# Designing a nanobody against a DUF5615 family PIN-like protein

The helical site on this bacterial DUF5615 family PIN-like protein posed a mixed chemical problem: a nanobody had to cover nonpolar side chains while accommodating charges of both signs. All binding effects described here came from computed structures, and neither was measured.

Target: MRFLVDEQLPPALARYLSLAGHDAQHVSDIGLARAADSVVWREAMRIGAILVSKDEDFVSLVPSSQGQGRLIWMRTGNASRAAIIQTFEAALPQLLEALASGESIIEVNDGQSSS

Starting nanobody: EVQLVESGGGLVQPGGSLRLSCAASGRSISDFILAWYRQAPGKGRELVAGIAFLGLGFYADSVKGRFTISRDNAKNTLYLQMNSLRPEDTAVYYCAATDIFSDRPVRGGPRLWDYWGQGTLVTVSS

The predicted pose of the binder on its target:
Amino acid sequence: MRFLVDEQLPPALARYLSLAGHDAQHVSDIGLARAADSVVWREAMRIGAILVSKDEDFVSLVPSSQGQGRLIWMRTGNASRAAIIQTFEAALPQLLEALASGESIIEVNDGQSSS
Amino acid sequence: EVQLVESGGGLVQPGGSLRLSCAASGRSISDFILAWYRQAPGKGRELVAGIAFLGLGFYADSVKGRFTISRDNAKNTLYLQMNSLRPEDTAVYYCAATDIFSDRPVRGGPRLWDYWGQGTLVTVSS
Repeated sequence: MRFLVDEQLPPALARYLSLAGHDAQHVSDIGLARAADSVVWREAMRIGAILVSKDEDFVSLVPSSQGQGRLIWMRTGNASRAAIIQTFEAALPQLLEALASGESIIEVNDGQSSS
Repeated sequence: EVQLVESGGGLVQPGGSLRLSCAASGRSISDFILAWYRQAPGKGRELVAGIAFLGLGFYADSVKGRFTISRDNAKNTLYLQMNSLRPEDTAVYYCAATDIFSDRPVRGGPRLWDYWGQGTLVTVSS
């Protein structure tokens, strides 16, 4: 799958996703590190990437994308970089299954359990 | 200064086993995402296995079911257990690490790794 990791998440998350066999970039790799949310969202849709972000403002953009935009919403608060990556690592099998089943918004919490 | 040193390579017969070690110094591997790569003569380096924090290994299709990656943070060491070895597993094996605190841009391929070892030779031959 293809992922775009937003500014507030560590670049190492994209490195983890690349290790797991995915095509992953951080917004800083493509010159979007300071871009407005709308620019980041449009680029994710243009390249067919799943956006990974802490910013809930993207949640409201998913319905208006008519099935083209997909979001992983990280609700980890002020977690350390290691804790963010561990949370994503624990959730990854369920995330991939949910994306394959057609879900467009997947919420990830620091509890490592999904509902 | 972070250094990675591989060991455990050698000559082994087809069907045999080896265990590679990668000892880290300078920093704790608890801050790294880690991998093993290999390079056969005349070929590029290819990912063999990777591991992050929770012990879930990622494997190239050619080694799945035969190789196991693991880490021991207390010993500051990454391992690769290689079973059912085949002649096509002959290569120089490298450990690699990426620092989760680095702000270096993410790129595909070998450039996403901050540190590399110098390699250990594994030869699988009768």

Numbering is sequential along each chain, not an antibody scheme, and residues belong to the binder unless marked as target. Each candidate was made from, and compared with, the working design, meaning the best one so far.

1. G50K put a long, charged side chain on a CDR2 glycine that had grazed target L19. The modelled interface deteriorated. K50 packed against target L19 and hydrogen-bonded to its backbone, but the binder shifted, and L47 and F58 lost that leucine. Lysine probably crowded its neighbours.

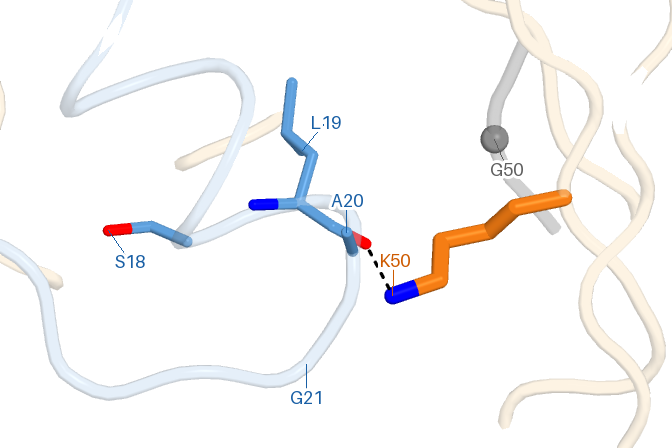
G50K near target S18, L19, A20 and G21, with the old residue gray, the new one orange and the target blue. The close-ups each come from a single predicted structure, whose polar contacts are dashed; only those that persist from model to model count as bonds in the text.

2. I51V shortened a CDR2 residue in marginal contact with target L19. The change was predicted to be helpful and was kept. Valine touched the leucine just as lightly, so the contacts did not explain the gain.

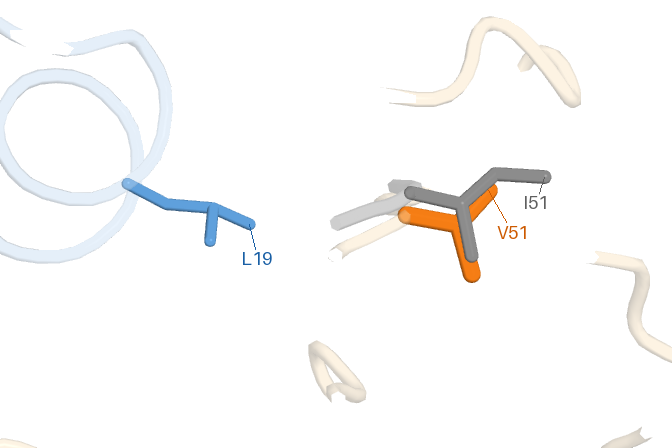
I51V beside target L19.

3. L54R+R104E altered CDR2 and CDR3. L54 had rested against target E89 and A90, with a backbone hydrogen bond to the glutamate, while R104 had brushed target R15. The candidate scored below the working design. R54 kept leucine's contacts, and E104 made a backbone hydrogen bond to target R15. Neither formed a salt bridge despite the opposite charge nearby, and the loss could not be assigned to either alone.

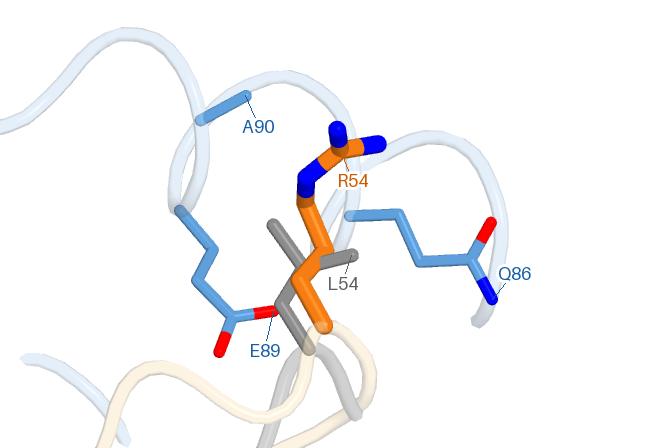
L54R with target Q86, E89 and A90.

4. L54Y placed an aromatic ring where leucine had met target E89 and A90. It was expected to reduce affinity. Tyrosine retained those contacts and reached target Q86, but I100 and F101 stopped packing against target R81. The bulkier ring may have disturbed the seating of CDR3.

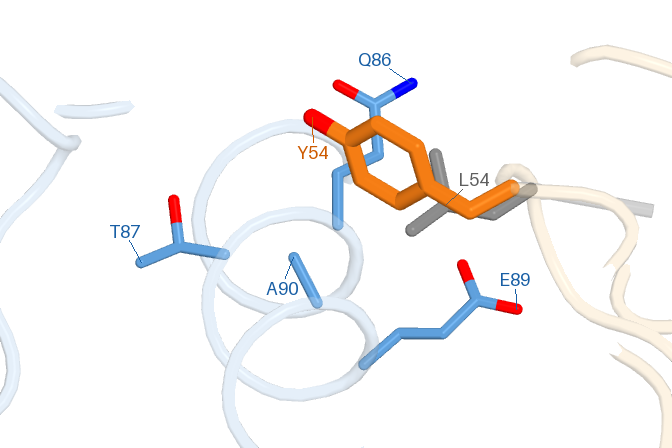
L54Y among target Q86, T87, E89 and A90.

5. I33P+L34I changed adjacent CDR1 residues, of which I33 had lain against target Y16 and L34 had skimmed target L19. A far weaker binder was predicted. In a shifted pose, P33 met target L19 instead, I34 made no lasting contact, and L47 and F58 lost target L19. Proline may have distorted the backbone, although it was never tested alone.

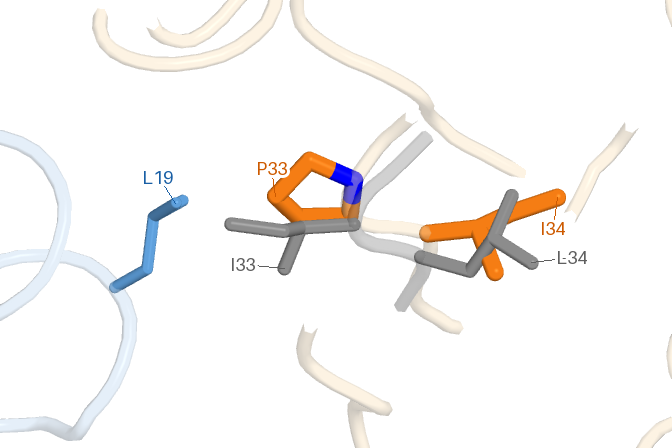
I33P+L34I near target L19, with the old binder laid onto the new pose.

6. R107Y replaced a CDR3 arginine that had scarcely reached target D29. The candidate scored about level with the working design and was not kept. Tyrosine found no steady partner, suggesting a peripheral position.

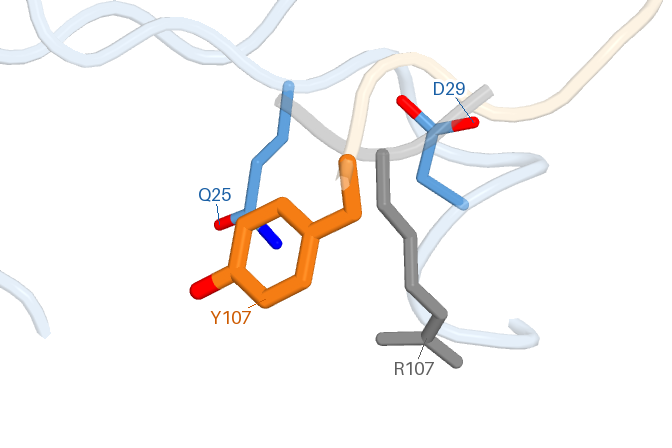
R107Y with target Q25 and D29.

7. L112D introduced an acid where a CDR3 leucine had leaned on target R15 and S18. The change was predicted to be harmless but was not adopted. Aspartate only grazed both residues, while V106 gained contact with target A14, perhaps offsetting the lost packing.

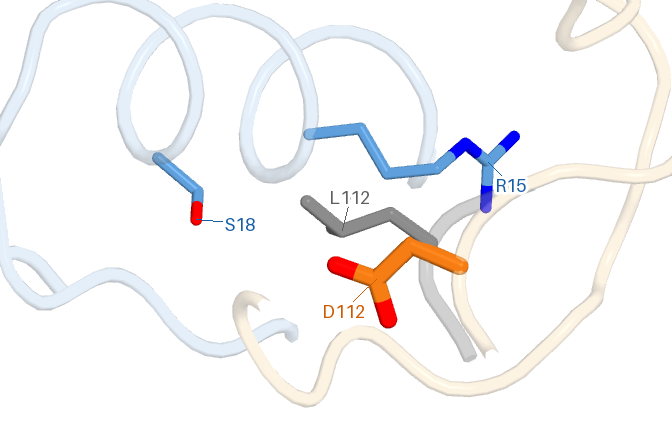
L112D beside target R15 and S18.

8. P105H exchanged a CDR3 proline that had sat against target D29. Expected affinity hardly moved, and proline stayed. Histidine packed against target S28 and hydrogen-bonded to its backbone, but V106 lost its packing with target R15, plausibly an even trade.

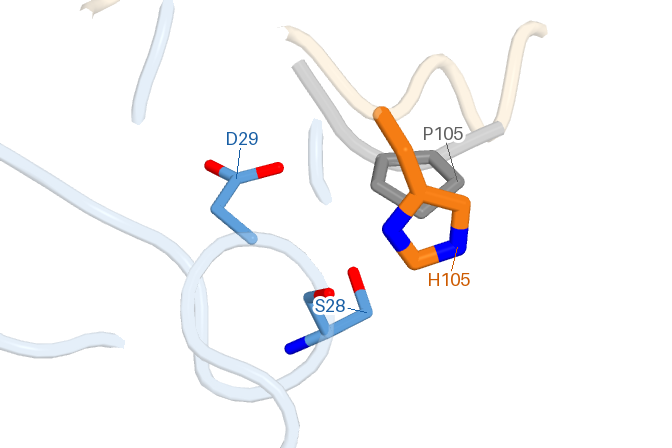
P105H near target S28 and D29.

9. D103I substituted a nonpolar side chain for the CDR3 aspartate that had formed a salt bridge with target R81. It was predicted to be very harmful. The binder could no longer be placed with confidence, leaving its new contacts unknown. The charge pair had probably anchored the loop.

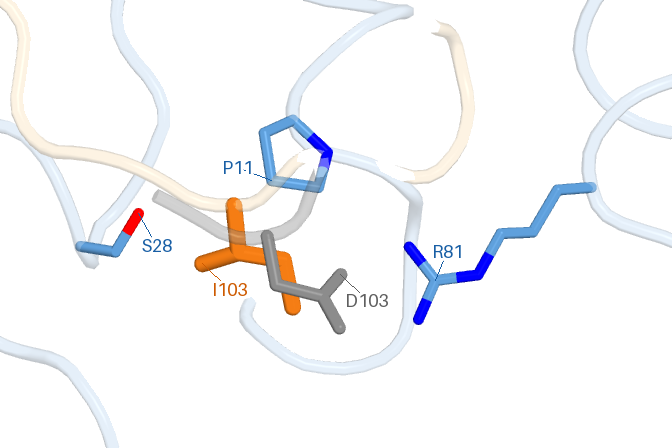
D103I with target P11, S28 and R81.

10. R104S shortened the CDR3 arginine that had lightly touched target R15. The modelled interface deteriorated. Serine's contact was equally faint, but I100 and F101 lost their packing against target R81. Arginine may have supported the loop's shape, which would also fit the result with R104E in candidate 3.

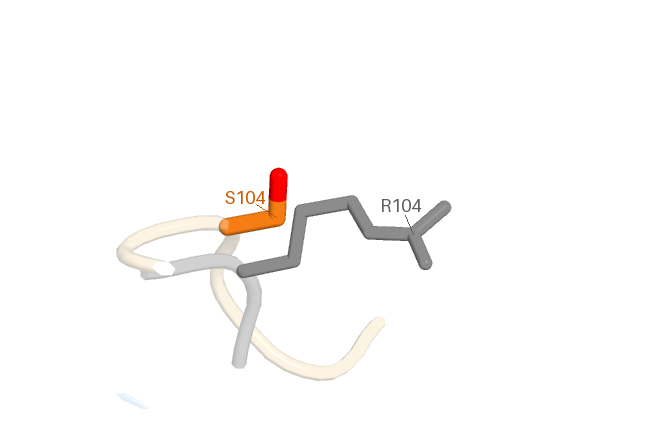
R104S, with no target residue close enough to be drawn.

11. R107A removed most of the CDR3 side chain that had skirted target D29. Predicted affinity was essentially unchanged, and the working design stood. Alanine remained at the margin of target D29, and V106 picked up target A14. As with tyrosine, the side chain here seemed to matter little.

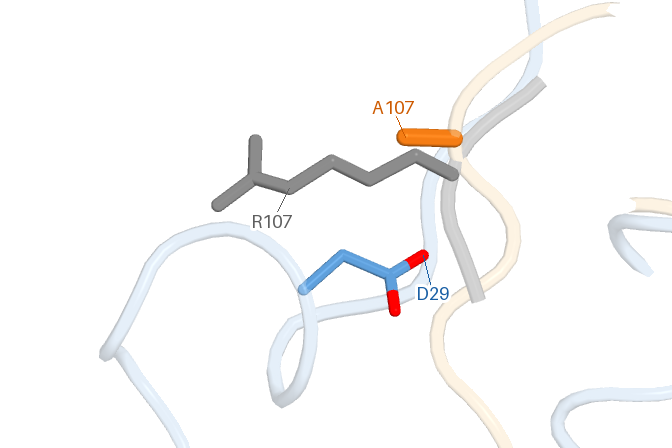
R107A near target D29.

12. L112M swapped the CDR3 leucine against target R15 and S18 for an unbranched side chain. This was expected to enhance affinity and was carried forward. M112 packed against target R15, which gained a hydrogen bond from S102 and packing from R104 while losing packing from T98. V106 also reached target A14. Flexible methionine may have let the loop settle around the target arginine while supplying packing that aspartate could not.

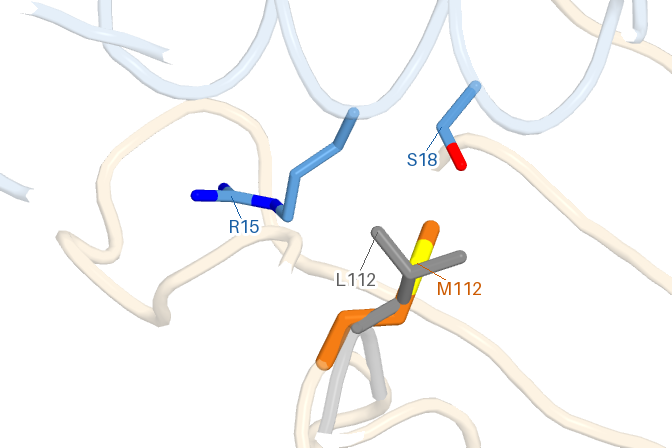
L112M beside target R15 and S18.

13. F58H+T98L changed a CDR2 phenylalanine that had covered target Y16, L19, A20 and L92, and a CDR3 threonine hydrogen-bonded to target R15. The candidate scored far above the working design and replaced it. H58 kept all those contacts except target L92. L98 packed against target A12 and R15, while the hydrogen bonds from T98, D99 and S102 to that arginine disappeared. Nonpolar packing may have outweighed these bonds, but neither change was tested alone.

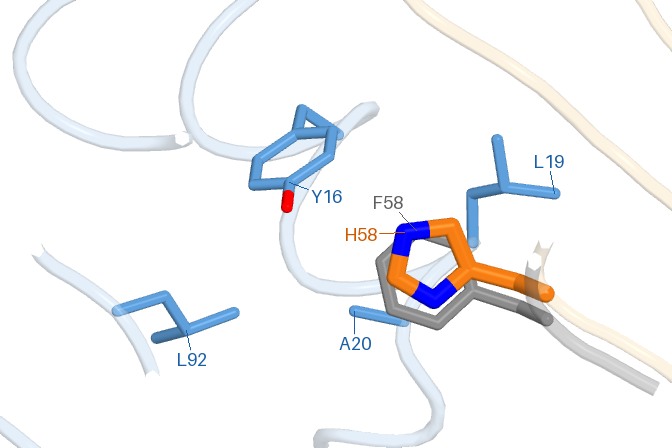
F58H with target Y16, L19, A20 and L92.

14. L54R+V106H replaced the CDR2 leucine lying against target Q86, E89 and A90, and a CDR3 valine that had packed against target R15 and made a backbone hydrogen bond to target D29. The result was expected to be a weaker binder. R54 preserved leucine's contacts, while H106 kept the hydrogen bond but lost the packing. That loss may have mattered, though L54R had also been part of the lower-scoring candidate 3.

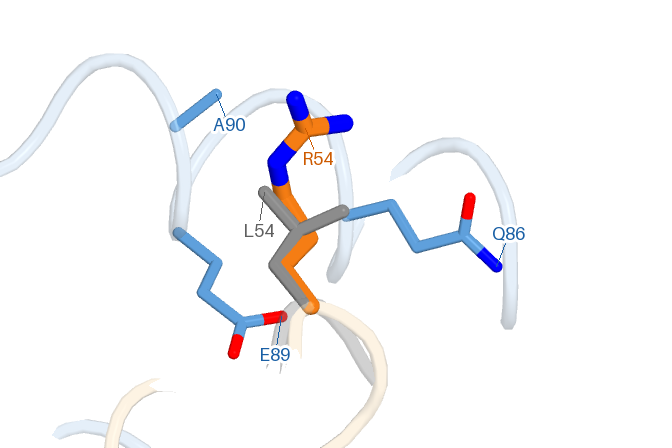
L54R against target Q86, E89 and A90.

15. H58E put an acid in CDR2 where histidine had touched target Y16, L19 and A20. The modelled interface was about as good as before, and histidine stayed. Glutamate lost target Y16 but still met target L19 and A20, suggesting that a ring was dispensable here.

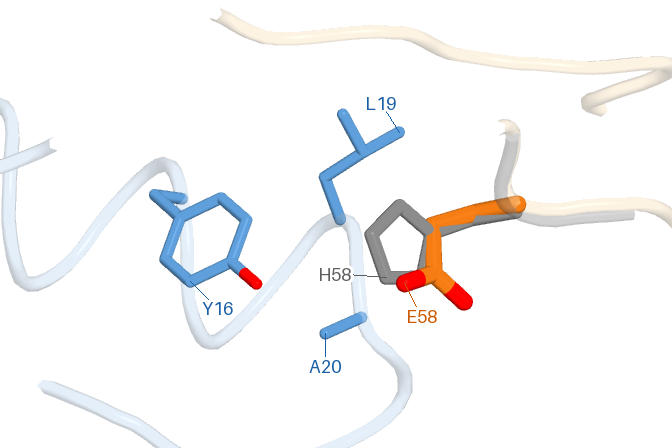
H58E near target Y16, L19 and A20.

The best design was candidate 13, carrying I51V+F58H+T98L+L112M. It scored far above the starting nanobody, and its interface was predicted with confidence.

Final nanobody: EVQLVESGGGLVQPGGSLRLSCAASGRSISDFILAWYRQAPGKGRELVAGVAFLGLGHYADSVKGRFTISRDNAKNTLYLQMNSLRPEDTAVYYCAALDIFSDRPVRGGPRMWDYWGQGTLVTVSS

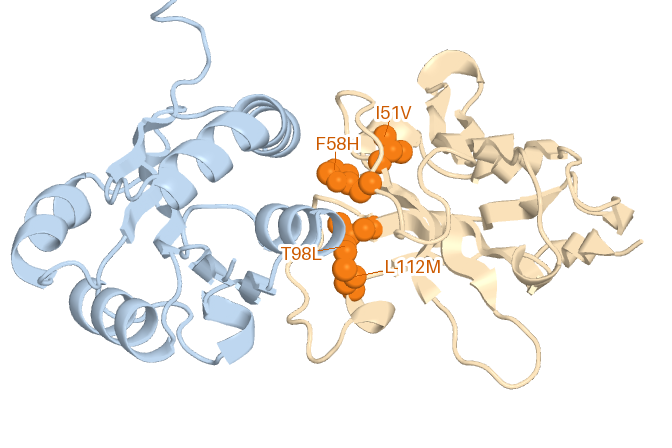
The final complex, with the target pale blue, the binder pale orange and side chains that differ from the start as orange spheres.

Overall, the predictions favored an acidic anchor amid largely nonpolar packing. In CDR3, that meant D103 paired with target R81, I100 and F101 against the same arginine, and L98, V106 and M112 around target R15. Elsewhere, I33 and A52 covered target Y16, L47 and W113 covered target L19, and F53 and L54 lay along the helix bearing target E89. Valine was preferred to isoleucine at 51 for no evident reason, position 58 accepted histidine or glutamate, and positions 105 and 107 tolerated the changes tried. The predictions argued against removing the acid at 103, replacing R104, or placing lysine at 50 or tyrosine at 54. Proline at 33, arginine at 54 and histidine at 106 were also suspect, though tested only in pairs.